The target was heterochromatin protein 1 from Orchesella cincta, possibly just one domain of it: MAKAGGQELRKHSGLERGLELGRILGVADDKGKLVFLVKFKGEQEPELVPASVANAKWPQQVIHFYRNRINWI

The starting binder was a 125-residue nanobody: QVQLVESGGGSVQAGGSLRLSCAASGTVSSFNIMGWFRQAPGKEREGVAALFVVFGVAYYADSVKGRFTVSLDNAKNTVYLQMNSLKPEDTALYYCAALRLRPSSSSGANFNYYWGQGTQVTVSA

This is the structural model for those sequences.
């Protein structure tokens, strides 16, 4: 059931639908908390996912994202 | 303001061990990555060990794998480098480093780098 402009209309995020992660595109700060911009496989539009969630669900892909952007080892 | 203070350097014979400490003035959980660099005379600074703080996962330069271990004590806001089986080639000035993600980039990650002043490690043959 959907209600225009109402709280009953919920976005069906790729996360809520259990979609497979395609790629992490970026990271940003949302009021002092990190969020990742992710693209789910089969989806056209990227979505924001809290870092706490992304770290738990995709730890290796988050680490890979950081490693590709630092010049350490 | 973030401050990183190294200690534990010194002189040791080859085959010996040292443990370096890096005390941070702020909460270490605010950093994405903490770890160690080193610079030997006449050489460029090189990464030695990197600890991804939230994950507890560490990466090491090939030259130190199996001999060095990076770890974190959250209660003391301190990162350590345990250096075993030291070789003369490990002689260098060792720097603690921390990286915090810089907010605002939509296309990628930018990091603020924070450096300690360094602690000398000298390994004699």
């Amino acid at each position: 059931m959907a209600k225009a402009g109402g709280q009953e209309l919920r976005k069906h995020s790729g996360l809520e639908r259990g979609l497979e992660l395609g790629r992490i595109l970026g990271v940003a700060d949302d009021k002092g908390k990190l969020v990742f911009l992710v693209k789910f496989k089969g989806e056209q539009e990227p979505e924001l996912v809290p870092a706490s969630v992304a770290n738990a669900k995709w730890p290796q892909q988050v680490i890979h994202f950081y490693r590709n952007r630092i010049n350490w080892i | 303001q973030v401050q990183l203070v190294e200690s534990g350097g010194g002189s040791v014979q080859a085959g010996g061990s040292l443990r370096l400490s890096c005390a941070a003035s702020g909460t270490v959980s605010s950093f994405n990555i903490m770890g160690w660099f080193r610079q030997a005379p006449g050489k460029e600074r090189e990464g030695v060990a990197a600890l991804f703080v939230v994950f507890g996962v560490a990466y090491y330069a090939d030259s130190v794998k199996g001999r060095f271990t990076v770890s974190l004590d959250n209660a003391k806001n301190t990162v350590y480098l345990q250096m075993n089986s030291l070789k003369p080639e490990d002689t260098a000035l060792y720097y603690c480093a921390a990286l915090r993600l810089r907010p605002s980039s939509s296309s990628g990650a930018n990091f603020n780098y924070y450096w300690g002043q360094g602690t000398q490690v000298t390994v004699s043959a």

The site combined a helical stretch of the target (N55 to I70), the tail holding W72, and a strand region (V27 to L34). The binder's CDR2 lay along the helices, CDR3 reached across to the strands, and framework and loop residues surrounded the target's W72.

Numbering runs sequentially along each chain, with no antibody scheme, and changed positions are always the binder's. The baseline means the best design so far. All structures and binding effects here were computed, not measured.

## Step 1

With N to G at position 32, F to V at 55 and L to K at 101, predicted binding suffered badly. No reliable pose emerged. Originally, N32 had hydrogen-bonded to target Y66, F55 had covered target N55, P59, V62 and I63, and L101 had met target V27 and L34. Losing polar and hydrophobic contacts together probably cost too much.

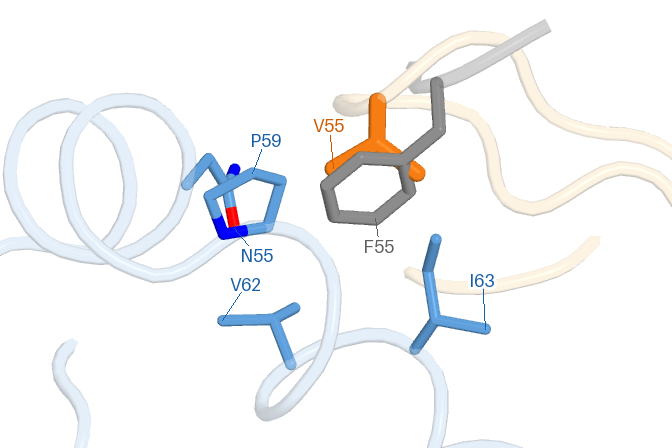
F to V at position 55 near target N55, P59, V62 and I63, with the old side chain gray, the new one orange and target residues blue. Each close-up shows one of several predicted models, with close polar atoms joined by dashes; the description keeps to bonds found in a majority of the models.

## Step 2

For this binder, P to K at position 103 was predicted to be binding-neutral, so the baseline stood. Proline had rested against target D29. Lysine could in principle pair with that acid but only grazed it, and the binder's N32 lost its hydrogen bond to target Y66.

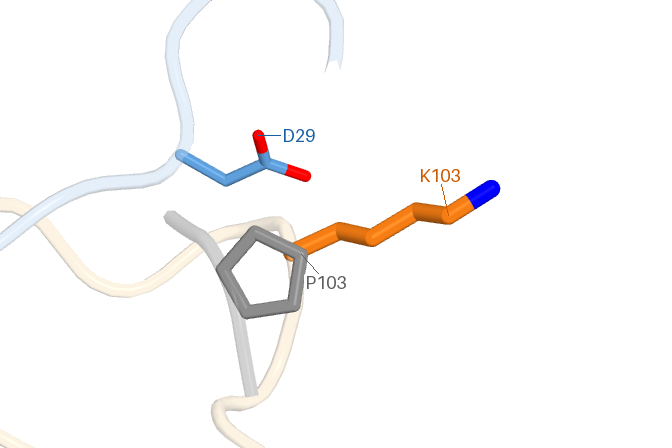
P to K at position 103, beside target D29.

## Step 3

A variant with G to I at position 35, L to Y at 101 and S to R at 105 was predicted to bind worse than the baseline. G35 had skimmed target W72, while L101 and S105 had faced the target's strands. All the replacements were larger, so crowding was plausible, but there was no dependable pose to check.

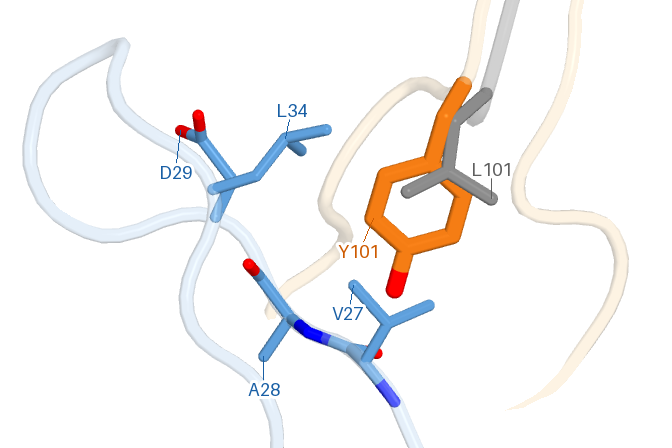
L to Y at position 101, overlaid on the earlier pose near target V27, A28, D29 and L34.

## Step 4

I to W at position 33 sharply weakened predicted binding and left no credible pose. Isoleucine had fitted against target I70 and W72. Since this change came alone, my guess is that the space suited a compact hydrophobic side chain and could not take an indole ring.

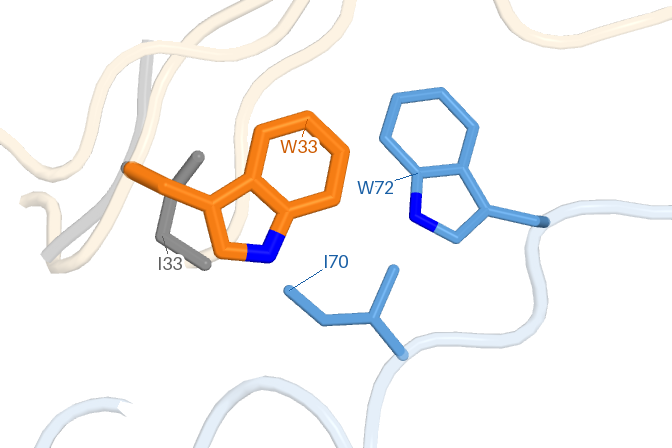
I to W at position 33, beside target I70 and W72.

## Step 5

With A to L at position 109, predicted binding improved, and this became the baseline. Alanine had hardly reached target V27 and R69, whereas leucine settled against R69. Arginine has a hydrocarbon stretch below its charged tip, which probably gave leucine a useful surface to cover.

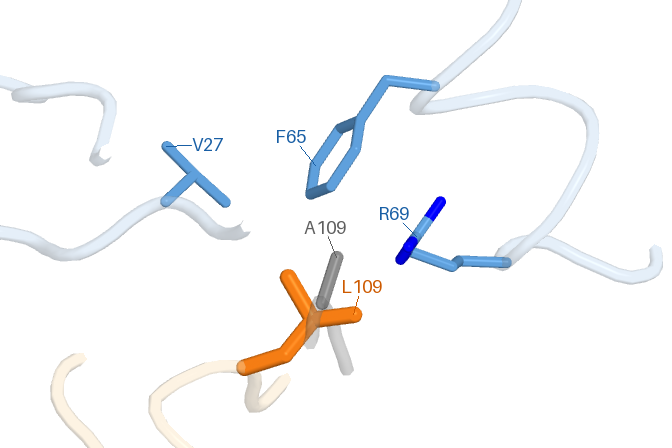
A to L at position 109, among target V27, F65 and R69.

## Step 6

Combining G to I at position 35, A to F at 98 and G to Y at 108 was predicted to hinder binding severely. The small originals had brushed target W72 (positions 35 and 98) and V27 (108). No trustworthy pose remained, suggesting that light contact had not meant spare room.

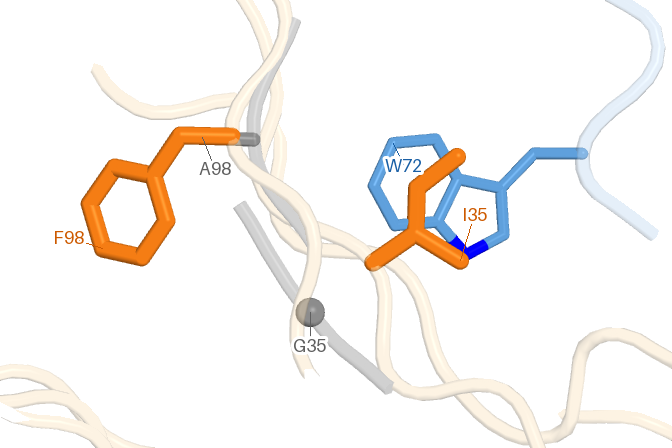
G to I at position 35 and A to F at 98, overlaid on the earlier pose near target W72.

## Step 7

The variant with I to V at position 33, L to I at 101 and F to L at 111 was predicted to bind better and became the baseline. V33 kept target W72 but released I70, I101 moved from target V27 and L34 to Y66, and L111 stayed on I70.

Elsewhere, the binder's F52, P103 and Y113 gained contact with target I70, L34 and W72, respectively. Modest hydrophobic reshaping seemed to let the surfaces settle together, though no single change could take the credit.

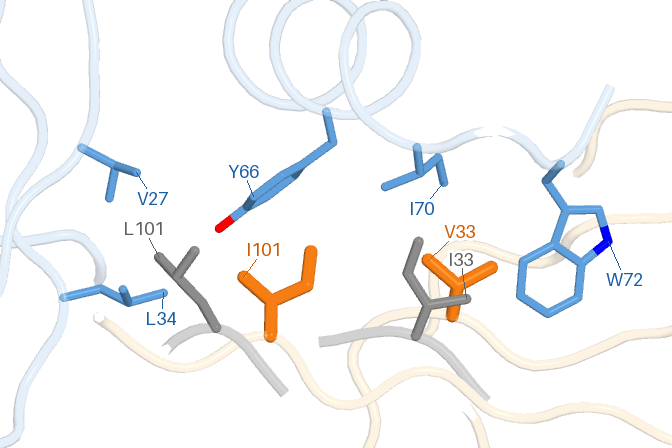
L to I at position 101 and I to V at 33, with target V27, L34, Y66, I70 and W72.

## Step 8

F to Y at position 52 left predicted binding about the same, and it was not kept. Phenylalanine had touched target I63, Y66, R67 and I70, while tyrosine retained only R67 and I70. The contacts did not explain why that loss cost so little.

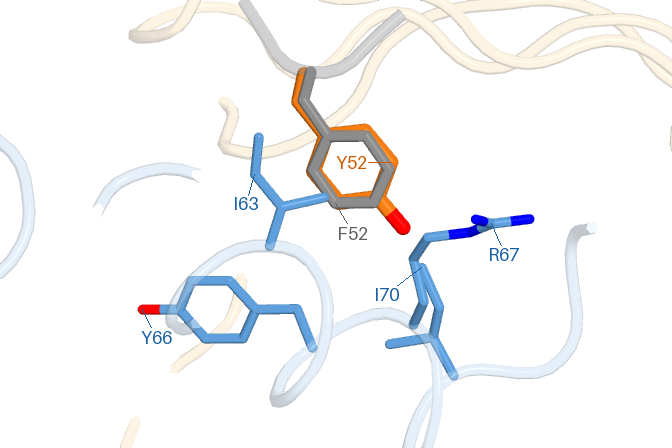
F to Y at position 52, facing target I63, Y66, R67 and I70.

## Step 9

With Y to H at position 59, R to I at 102 and L to Y at 109, predicted binding suffered. H59 kept target R67 but lost I63, Y109 kept target V27 but lost R69, and I102 added only a faint touch on target L34. New contacts from the binder's V33, I101 and P103 apparently could not offset the losses along the helix.

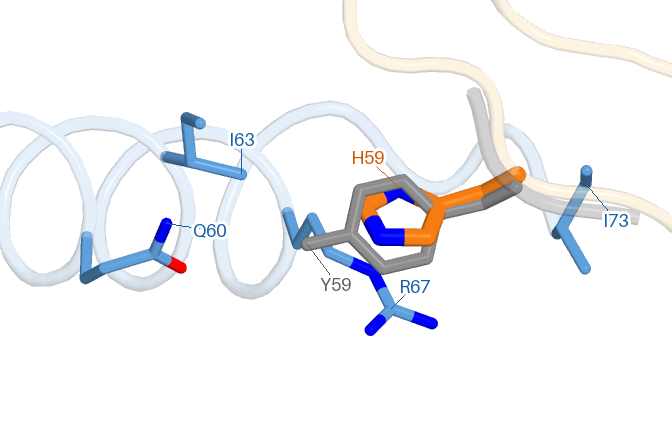
Y to H at position 59, near target Q60, I63, R67 and I73.

## Step 10

For this binder, V to E at position 54 with A to G at 98 was predicted to help, and both were carried forward. Valine had scarcely met target N55, but glutamate lay against it and formed a hydrogen bond, a natural match for an amide. G98 still only skimmed target W72. The binder's P103 also gained target G32, and L109 gained Y66, so the benefit could have had several sources.

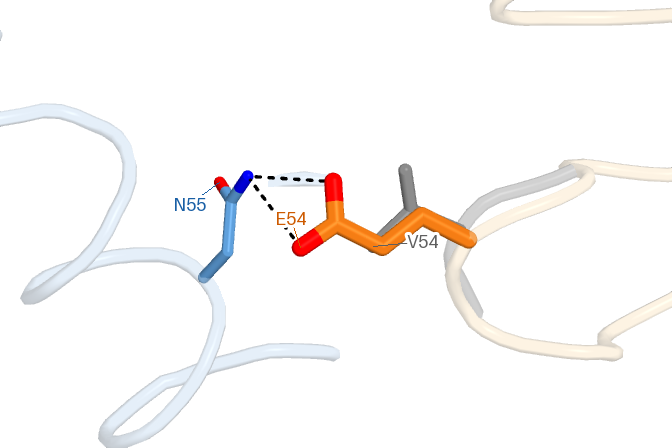
V to E at position 54, beside target N55.

## Step 11

The variant with G to L at position 35 and G to Y at 108 was judged far worse in predicted binding, with no reliable pose. The glycines had sat just within reach of target W72 and V27. Side chains there may have clashed or restricted backbone shapes that glycine allows.

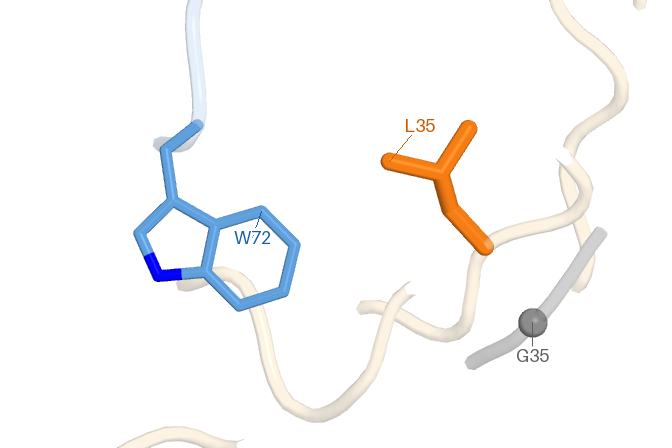
G to L at position 35, beside target W72.

## Step 12

G to W at position 98 with L to F at 99 greatly weakened predicted binding. L99 had nestled against target I70 and W72, with G98 at the edge of W72. My guess is that the added rings overfilled this region, although no convincing pose was available to confirm it.

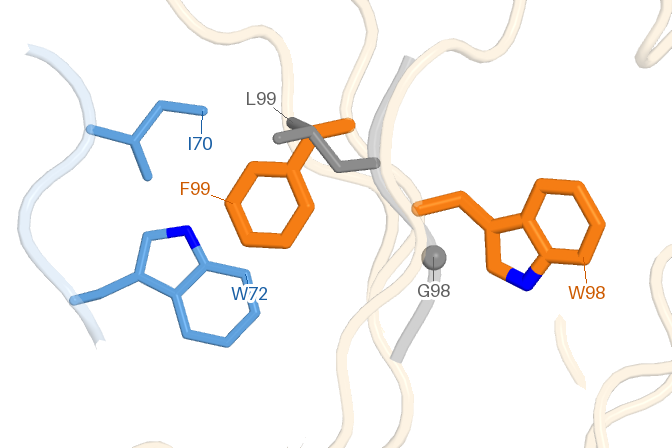
L to F at position 99 and G to W at 98, near target I70 and W72.

## Step 13

With G to D at position 35, A to W at 50 and G to Y at 98, predicted binding fell steeply and the pose became uncertain. All the originals had bordered target W72, with A50 directly against it. Bulky rings and a possibly buried charge were probably poor neighbors for that tryptophan.

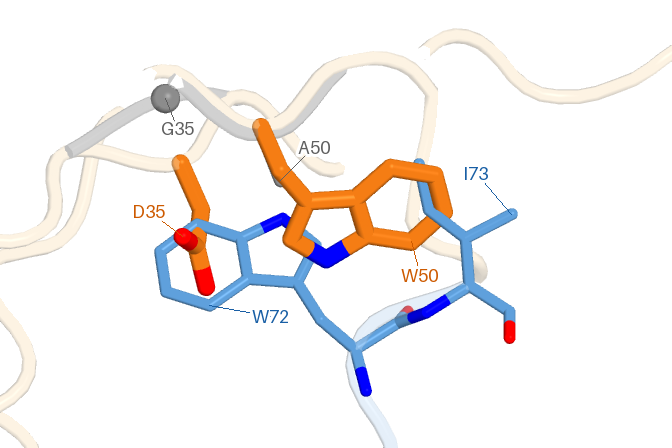
A to W at position 50 and G to D at 35, overlaid on the earlier pose near target W72 and I73.

## Step 14

Together, E to A at position 54, I to L at 101 and R to S at 102 were predicted to be binding-neutral and were not kept. L101 held target Y66 as isoleucine had, and position 102 remained marginal to target L34. A54 lost the hydrogen bond to target N55, and P103 slipped off target G32. That hydrogen bond therefore looked dispensable, at least in this combination.

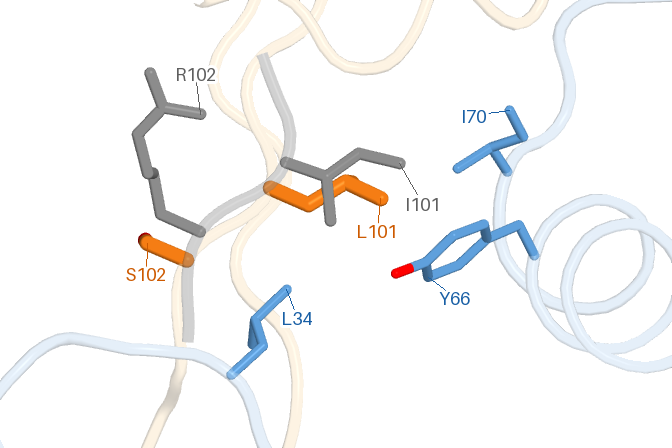
I to L at position 101 and R to S at 102, with target L34, Y66 and I70.

## Step 15

Against the baseline, the variant with A to Y at position 50, Y to E at 59 and P to V at 103 was predicted to bind far worse. Y50 still touched target W72, E59 traded packing on target I63 and R67 for a salt bridge to R67, and position 103 shifted from target D29, G32 and L34 to V27 and A28.

The binder's Y113 gained a hold on target N71, but A49 lost its backbone hydrogen bond to W72, and F52 left Y66 and R67. Those central losses probably outweighed the new charge pair.

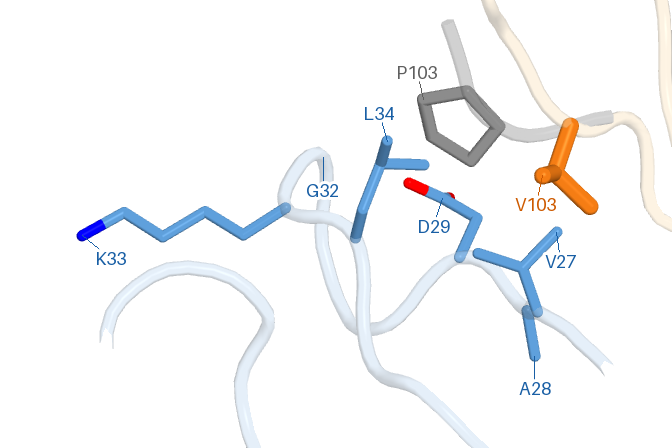
P to V at position 103, near target V27, A28, D29, G32 and L34.

## Step 16

P to Y at position 103 with L to E at 109 markedly weakened predicted binding. Y103 exchanged proline's contacts for target A28. E109 formed a salt bridge with target R69 but lost Y66, and the binder's R102 paired with target D29. Meanwhile, L99 came off target W72 and L111 off I70. I suspect exposed charge pairs were a poor trade for that hydrophobic packing.

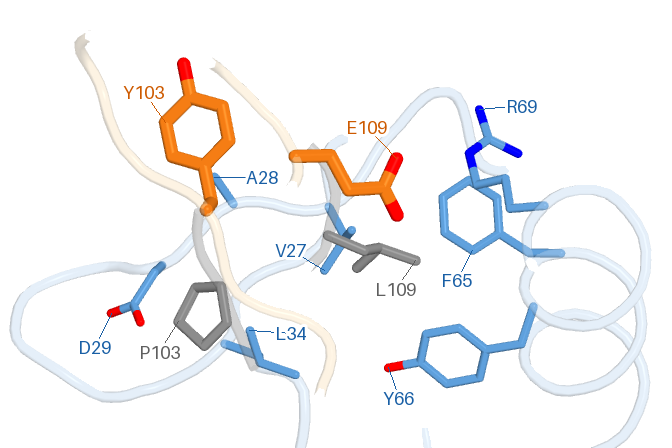
P to Y at position 103 and L to E at 109, with target A28, D29, Y66 and R69.

## Step 17

With S to M at position 107, predicted binding was essentially unaffected, so serine stayed. It had only brushed target V27, whereas methionine spread over V27, A28 and L37. The binder's L109 gained target F65, and P103 swapped target G32 for A28. Why the extra contact brought no benefit was unclear.

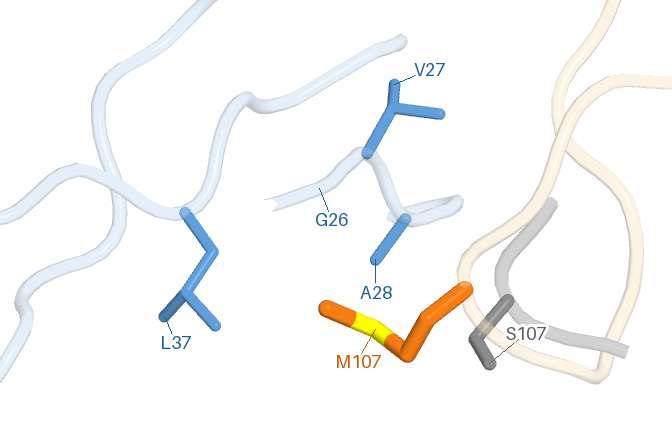
S to M at position 107, near target G26, V27, A28 and L37.

## Step 18

For this binder, M to N at position 34, S to A at 107 and Y to N at 113 were together predicted to hinder binding. Positions 34 and 107 remained peripheral. Y113 had leaned on target W72 and hydrogen-bonded to the I70 backbone, but the shorter asparagine only grazed W72. The binder's A49 and A50 also lost W72 (A50 moved to I73), and F52 lost target Y66, suggesting a loosened grip on the tail.

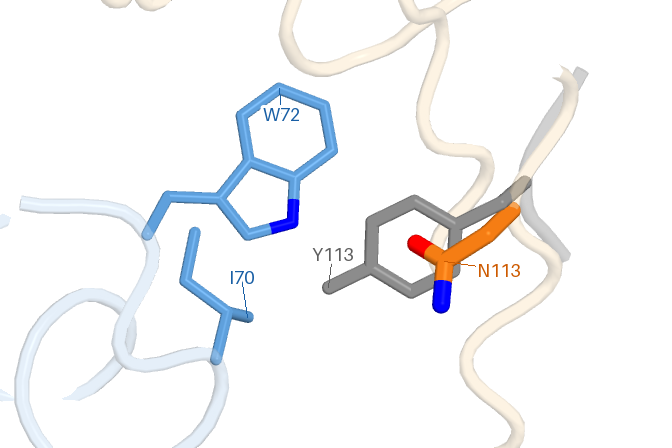
Y to N at position 113, beside target I70 and W72.

## The resulting design

The best design came from step 10 and carried V33, E54, G98, I101, L109 and L111. It was predicted to bind far better than the start, with moderate confidence in the modelled interface.

Its sequence was: QVQLVESGGGSVQAGGSLRLSCAASGTVSSFNVMGWFRQAPGKEREGVAALFVEFGVAYYADSVKGRFTVSLDNAKNTVYLQMNSLKPEDTALYYCAGLRIRPSSSSGLNLNYYWGQGTQVTVSA

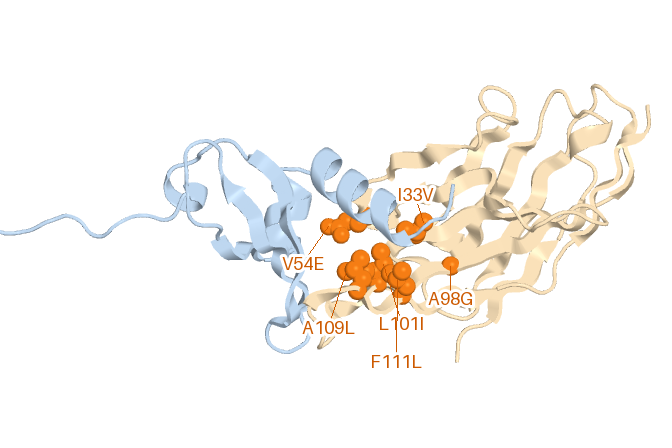
The final complex, with the target pale blue, the binder pale orange and side chains that differ from the start as orange spheres.

## What the predictions favor

The predictions favored a close hydrophobic fit around target I70 and W72. On the binder, that meant compact aliphatic residues at 33, 99 and 111, small ones at 35, 50, 97 and 98, aromatic F37 and Y113, and the A49 backbone hydrogen bond. Along the target's helices, aromatics at binder positions 52, 55 and 59 covered the surface around I63, isoleucine or leucine at 101 met Y66, and leucine at 109 met R69, the one gain isolated by a single change. E54 suited target N55 but seemed optional.

The predictions argued against adding bulk near target W72, replacing the binder's glycines at 35 and 108, and trading hydrophobic packing for salt bridges. Apart from tryptophan at position 33, those warnings came from combined changes, so they apply more firmly to the pattern than to any one residue.